Q: The target is a DUF2358 domain-containing protein from Cyanophyceae: MKIVKQLTKQQIIEQLKQDYERFPKDQSYGLYAEDVKFKDPMNKFEGVELFRRMIGFIDWFFGDVQMDLHSIEASAPSLIELRWTLNMNPPVPWSSRLHIPGRTELWLSEQNLIESHVDYWSCSRLDVLKQVFKTEA

The starting design is a 71-residue minibinder: MTKEQLIDIGQLLGIVDFLEDGLKEYKKLLEETGNKIFSEEKVKQIEKGIEKVKKIVEEKIKNMLKEDEKQ

Modelled complex:
């Protein structure tokens, strides 16, 4: 028997909730198309292998990486939107813990695989810089 | 050098580029606002911090290559 069960959008949402609770560990890379297009303020690439490696890099480079998932909704037939805050310690002695609020757009293929993943930060590059270097007045 | 190492090095260099772009934005705002919000002292603080981050990045690349040799 070689029936591959396609996940429903709601099943994808439930899996994503679990993934965000354990971020960056044990992510469900099978939810992604092999050639997923990824973009965030620092990265742009294609391929779930590169996505997995980027997540592993975050886990390796930063300390105490953790996500607060604030909401996740099916906002259109092929779109899942998440709002979150990414929390982590930069590997520098002068920095406080970094908090990056943001949102994610996940676009689904006809097979209900994530084919596009776009992260937006709800803060500026300067806000992140200020946190890293403690440059507030 | 492995494909995985090249990817990780790219991520490390991307962090440096992100910080340098942030400094450019800070300098632009300093110029535009005439030191009302930002200061030249903070620019020098950020420059010094970026130099230290560059050293940390160099160290991590070096250690990554040493770990590869231990196999």
């Amino acid at each position: 028997m070689k029936i591959v069960k396609q996940l429903t959008k709601q099943q994808i949402i439930e899996q994503l909730k679990q993934d965000y609770e354990r971020f960056p560990k044990d992510q469900s890379y099978g939810l992604y198309a092999e050639d997923v297009k990824f973009k965030d303020p620092m990265n742009k690439f294609e391929g779930v292998e590169l996505f997995r490696r980027m997540i592993g890099f975050i886990d390796w480079f930063f300390g105490d990486v953790q996500m607060d998932l604030h909401s996740i909704e099916a906002s259109a037939p092929s779109l899942i939107e998440l709002r979150w805050t990414l929390n982590m310690n930069p590997p520098v002695p002068w920095s406080s813990r970094l908090h990056i609020p943001g949102r994610t757009e996940l676009w689904l293929s006809e097979q209900n695989l994530i084919e596009s993943h776009v992260d937006y930060w709800s803060c500026s590059r300067l806000d992140v810089l200020k946190q890293v270097f403690k440059t507030e007045a | 050098m492995t494909k995985e190492q090249l990817i990780d090095i790219g991520q490390l260099l991307g962090i440096v580029d992100f910080l340098e772009d942030g400094l450019k934005e800070y300098k632009k705002l300093l110029e535009e606002t005439g030191n009302k919000i930002f200061s030249e002292e903070k620019v020098k603080q950020i420059e010094k911090g970026i130099e230290k981050v560059k050293k940390i990045v160099e160290e991590k690349i070096k250690n990554m290559l040493k770990e590869d040799e231990k196999q």

How does it sit?

A: The structures and binding outcomes here are all computed, not measured. The binder's first helix runs from the target's Arg53, past Phe57, Trp60 and Phe61, to Arg125 and Leu126. Its second helix reaches the target's Trp94 and Phe133.

Q: The binder's Ile7 rests against the target's Leu50 and Arg53. Is lysine in place of Ile7 likely to hurt the interaction?

A: Yes, it likely hurts it badly. No reliable pose emerges, perhaps because lysine brings a positive charge right beside Arg53.

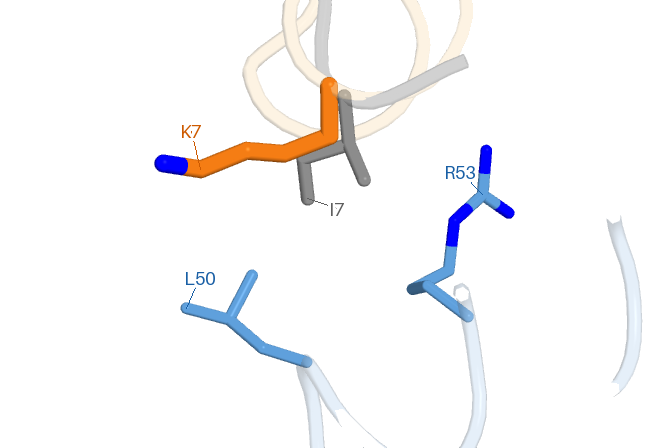
Lysine in place of Ile7 near Leu50 and Arg53, with the old side chain gray, the new one orange and target residues blue. These views use one predicted model apiece and draw its polar contacts as dashes; only those that persist from model to model count as bonds in the text.

Q: What's the likely effect of proline in place of Asp8, which forms a salt bridge with the target's Arg53, plus histidine in place of Leu19, which touches its Phe133?

A: Likely a large loss in binding, with no settled pose. Proline can disrupt a helix and histidine is polar for an oily site, so either could be responsible.

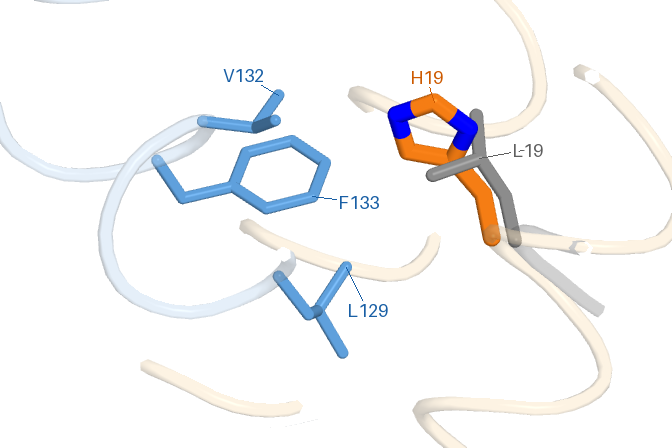
Histidine in place of Leu19, with the target's Leu129, Val132 and Phe133.

Q: Phe18 nestles among the target's Met42, Trp121, Arg125 and Val128, and Glu25 pairs with Arg125. Is this binder improved by leucine in place of both?

A: It appears not; predicted binding worsens greatly, and the placement becomes uncertain. An aromatic ring and a salt bridge disappear together, so their costs can't be separated.

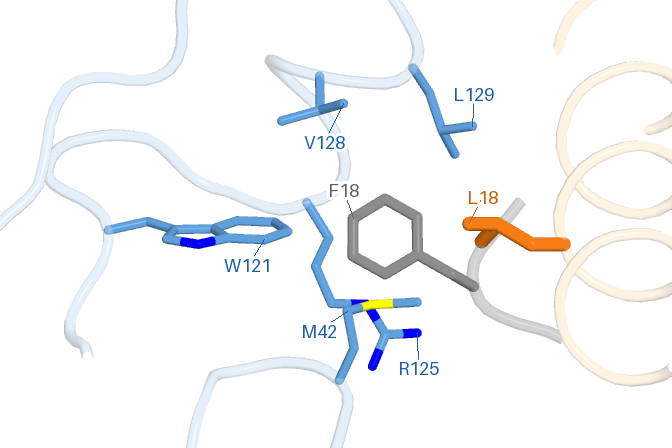
Leucine in place of Phe18, with the target's Met42, Trp121, Arg125 and Val128.

Q: Is phenylalanine in place of Asp8, the partner of the target's Arg53, likely to make the binder stickier?

A: No, likely far less sticky. The variant has no dependable pose to show what the ring does, though it gives up the salt bridge.

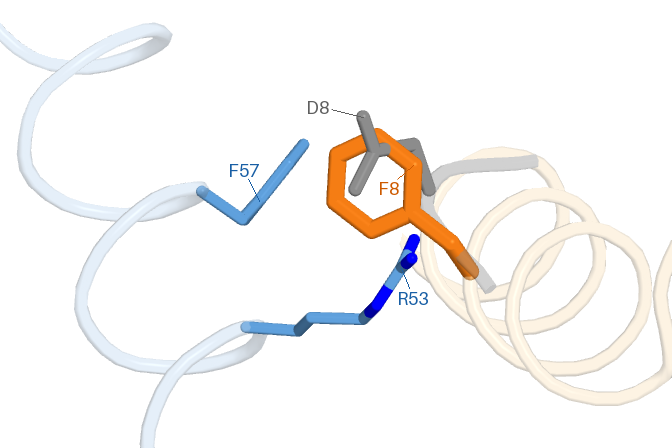
Phenylalanine in place of Asp8, beside the target's Arg53 and Phe57.

Q: Does phenylalanine in place of the salt-bridging Asp8 weaken binding when joined by leucine in place of Phe38, a loop residue that grazes the target's Lys130?

A: No, the pair is predicted to strengthen it greatly, making this the best design so far. Phe8 lies against the target's Gly56, Phe57 and Trp60, and Leu38 against Lys130. The binder's Glu4 now pairs with Arg53, while Leu19 and Leu23 reach the target's Leu129. Since Phe8 alone fares poorly, Leu38 matters here, perhaps by letting the binder settle so the ring meets that aromatic patch.

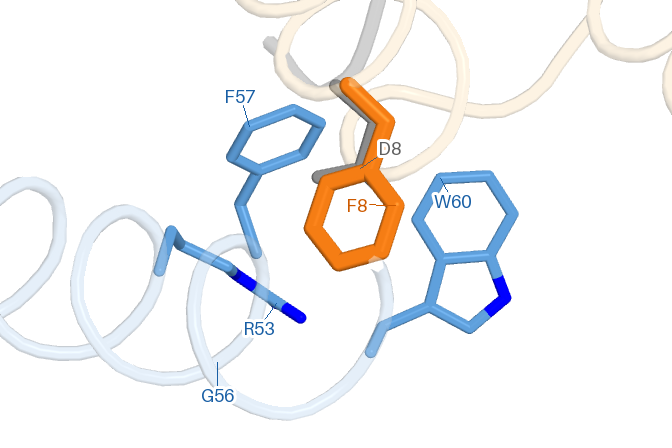
Phenylalanine in place of Asp8, with the target's Arg53, Gly56, Phe57 and Trp60.

Q: Building on that, is it likely to hurt to put aspartate in place of Phe8, now on that patch, and lysine in place of Gly49, which skims the target's Trp94, Phe133 and Ala137?

A: Yes, predicted binding falls sharply. Asp8 regains Arg53 and touches Phe57 but leaves Gly56 and Trp60, and Glu4 loses its salt bridge. Lys49 leans on Trp94 and Phe133. Losing the ring is a plausible cause, but the lysine may contribute.

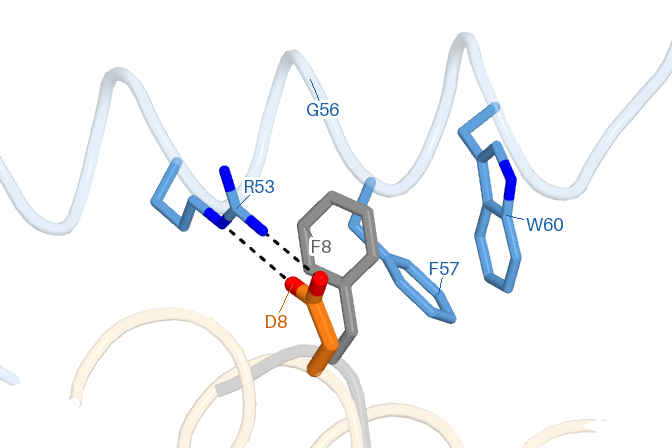
Aspartate in place of Phe8, with the target's Arg53, Gly56, Phe57 and Trp60.

Q: Glu4 pairs with the target's Arg53, and Leu38 touches its Lys130. What's the likely effect of arginine in place of Glu4 with glutamine in place of Leu38?

A: Likely a large loss, with no trustworthy pose. Charge repulsion at Arg53 and poorer nonpolar packing at Lys130 are both possible reasons.

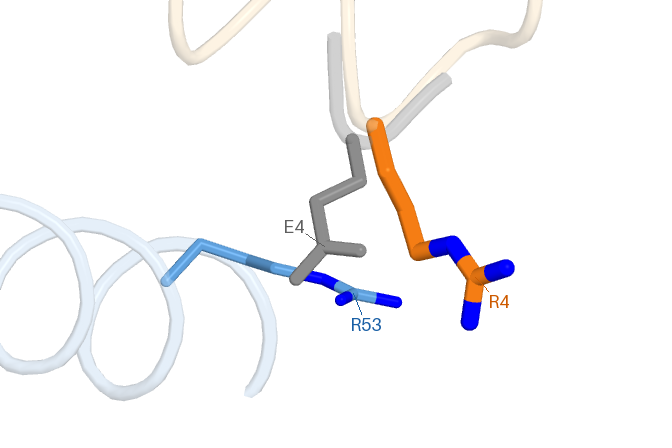
Arginine in place of Glu4 near the target's Arg53, with the variant laid onto the earlier design's pose.

Q: On the binder's second helix, Val53 contacts the target's Trp94 and Phe133, and Lys60 its Trp60 and Phe61. Is the design improved by alanine in place of Val53 with leucine in place of Lys60?

A: It appears not; predicted binding is much worse, and no clear pose forms. Both replacements are shorter and may cover those rings less well, but neither is isolated.

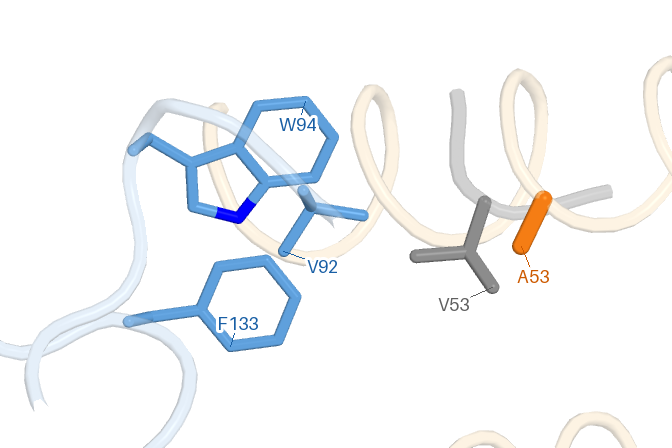
Alanine in place of the binder's Val53, with the target's Val92, Trp94 and Phe133.

Q: Gln11 hydrogen-bonds to the target's Asn43 and touches Phe57. Is asparagine in place of Gln11 likely to make the binder stickier?

A: No, likely far less sticky. Asn11 keeps Phe57 but loses the hydrogen bond, presumably because it is one carbon shorter. The binder's Leu19 and Leu23 also lose their hold on the target.

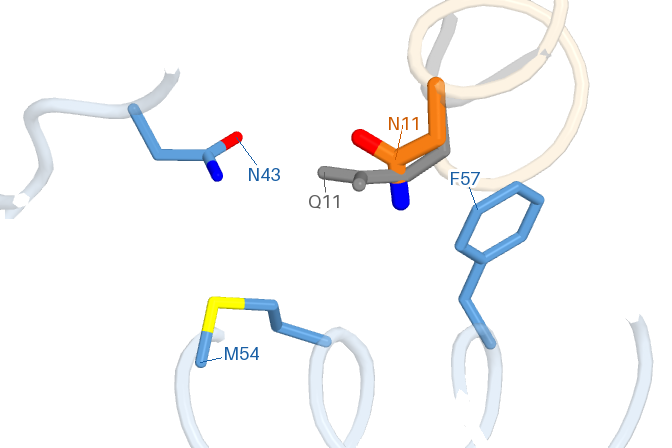
Asparagine in place of Gln11, with the target's Asn43, Met54 and Phe57.

Q: Ile7 still meets the target's Leu50 and Arg53. Does threonine in place of Ile7 weaken binding?

A: No, it is predicted to strengthen it, and this becomes the best design so far. Thr7 touches only Arg53. Glu4's salt bridge goes, and the binder's Lys3 approaches Arg53 despite their like charges, so the contacts don't explain the gain. A small, uncharged residue may simply fit here.

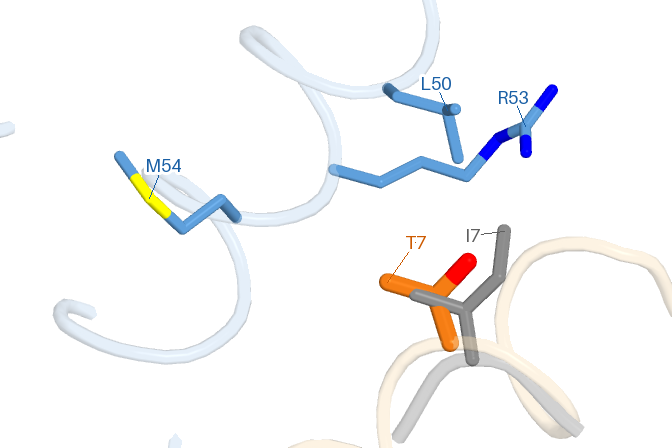
Threonine in place of Ile7, with the target's Leu50, Arg53 and Met54.

Q: With Thr7 kept, is asparagine in place of Gln11, still bonded to the target's Asn43 and touching Phe57, likely to hurt?

A: Yes, it likely hurts, though less than before. Again Phe57 stays in contact while the Asn43 bond is lost, suggesting that glutamine's reach matters.

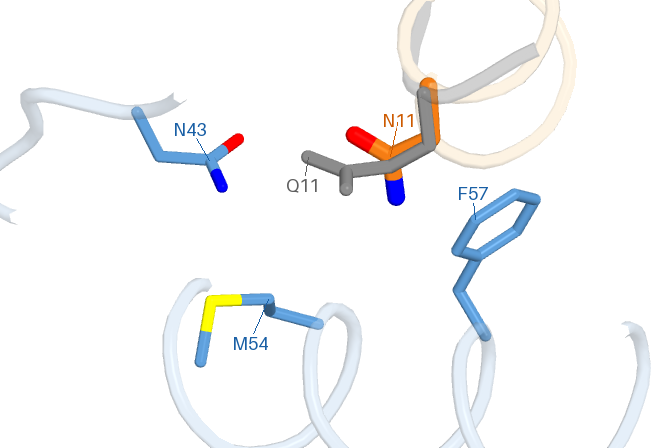
Asparagine in place of Gln11 in the Thr7 design, near the target's Asn43, Met54 and Phe57.

Q: What's the likely effect of threonine in place of Gly22, which only brushes the target's Arg125 and Leu129?

A: Likely a gain in binding, and this is now the best design so far. Thr22 sits against both and hydrogen-bonds to Arg125. It seems to fill space that glycine leaves empty, outweighing a few contacts lost along the binder's second helix.

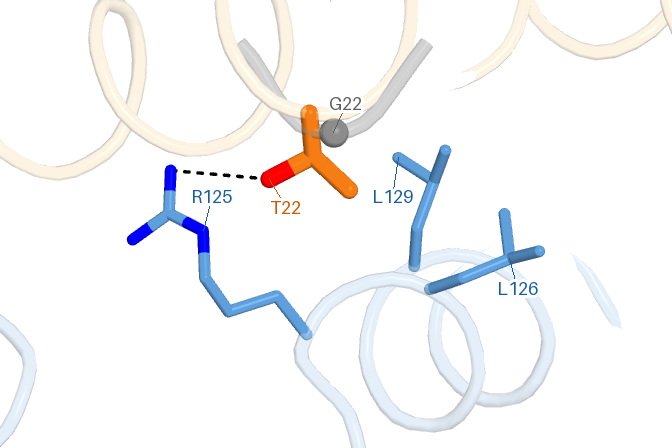
Threonine in place of Gly22, with the target's Arg125, Leu126 and Leu129.

Q: Leu19 lies against the target's Leu129 and Phe133. Is this binder improved by histidine in place of Leu19, on its own?

A: It appears not; predicted binding drops steeply, leaving no convincing pose. A polar ring is probably a poor match for these hydrophobic neighbors.

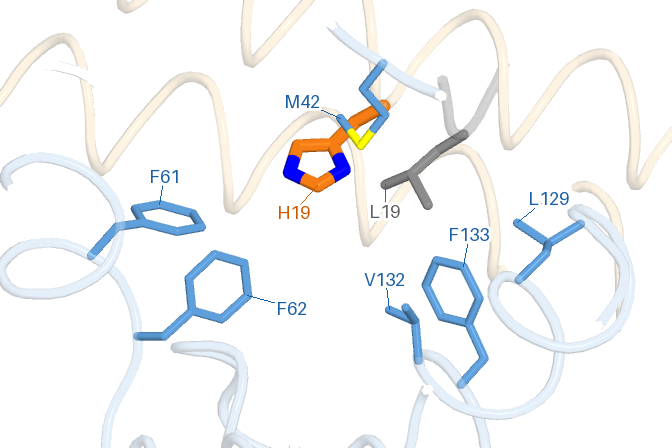
Histidine in place of Leu19 near the target's Leu129, Val132 and Phe133, with the variant laid onto the earlier design's pose.

Q: Is aspartate in place of Glu25, which pairs with the target's Arg125, likely to make the binder stickier?

A: No, likely about unchanged, so Glu25 stays. Asp25 keeps the salt bridge, although Thr22 loses its hydrogen bond. Either acid seems able to reach the flexible arginine.

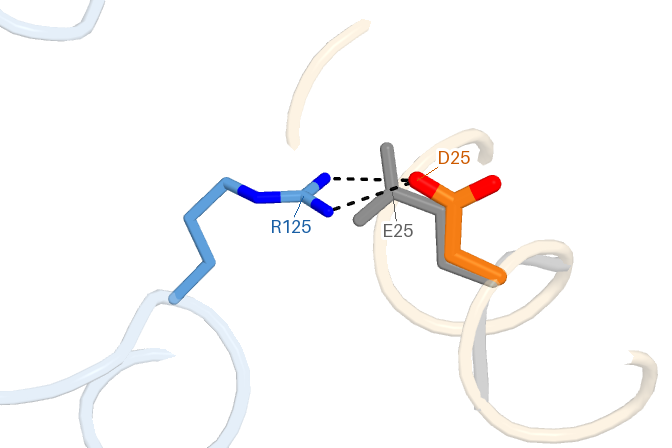
Aspartate in place of Glu25, beside the target's Arg125.

Q: Tyr26 rests on the target's Leu126. Does methionine in place of Tyr26 weaken binding?

A: Yes, it is predicted to, severely. Met26 finds no stable contact, Thr22 loses its hydrogen bond, and the binder's Ile15 and Leu19 part from the target's Phe62 and Phe133, respectively. The broad, rigid ring may steady this end of the helix.

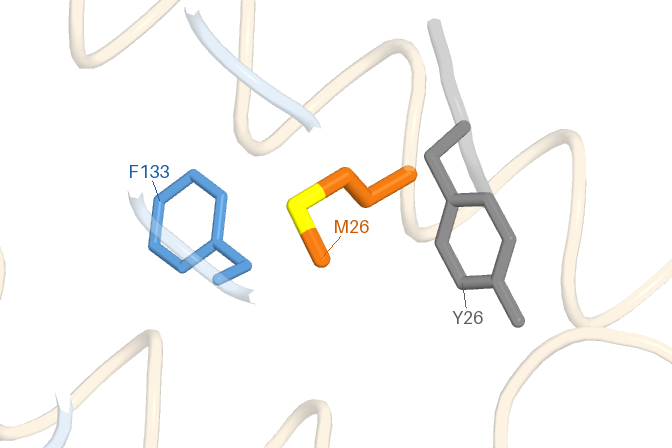
Methionine in place of Tyr26, with the target's Phe133 drawn and the old binder laid onto the new pose.

Q: Gln11 meets the target's Asn43 and Phe57, and Phe18 its Met42, Trp121, Arg125 and Val128. Is phenylalanine in place of Gln11 with leucine in place of Phe18 likely to hurt?

A: Yes, likely a great deal, and the pose is unresolved. One mutation removes a hydrogen-bonding amide and the other shrinks a well-surrounded side chain; either could account for it.

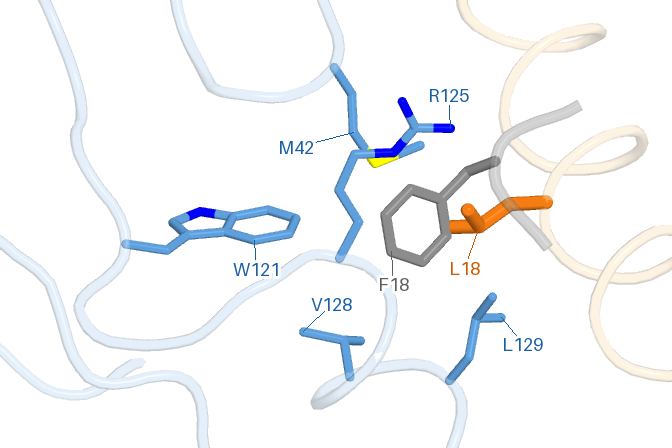
Leucine in place of Phe18, among the target's Met42, Trp121, Arg125 and Val128.

Q: What's the likely effect of arginine in place of the binder's Lys60, which lies along the target's Trp60 and Phe61?

A: Likely no real change, so Lys60 stays. Arginine touches the same rings, probably because both side chains are long and positively charged.

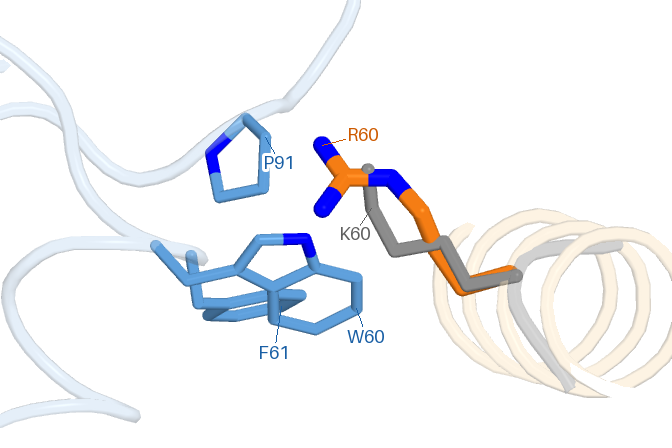
Arginine in place of the binder's Lys60, with the target's Trp60, Phe61 and Pro91.

Q: Which design is best overall?

A: The one carrying Thr7, Phe8, Thr22 and Leu38, predicted to bind far better than the start, with a confidently modelled interface: MTKEQLTFIGQLLGIVDFLEDTLKEYKKLLEETGNKILSEEKVKQIEKGIEKVKKIVEEKIKNMLKEDEKQ

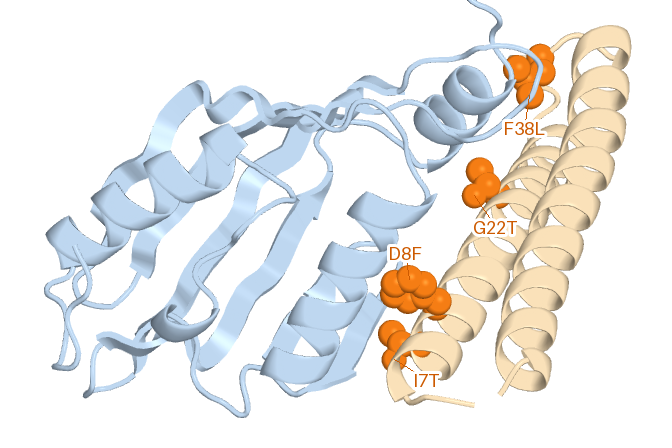
The whole final complex, with the target pale blue, the binder pale orange and side chains that differ from the start as orange spheres.

Q: What does this target want from a binder?

A: The predictions favor a largely hydrophobic helix face. The binder's Phe8, Leu12 and Ile15 cover the patch around the target's Phe57, Trp60 and Phe61, though Phe8 helps only in company with Leu38. The binder's Leu19 meets Leu129 and Phe133, and Tyr26 covers Leu126. Phe18 looks worth keeping, but it is never changed alone.

Among polar residues, they favor glutamine at binder position 11 to reach the target's Asn43, threonine at 22 and either acid at 25 for its Arg125, threonine at 7, and lysine or arginine at 60. They disfavor lysine at 7, asparagine at 11, histidine at 19 and methionine at 26. Proline at 8, arginine at 4 and shorter residues at 53 and 60 are suspect, but appear only in paired mutations.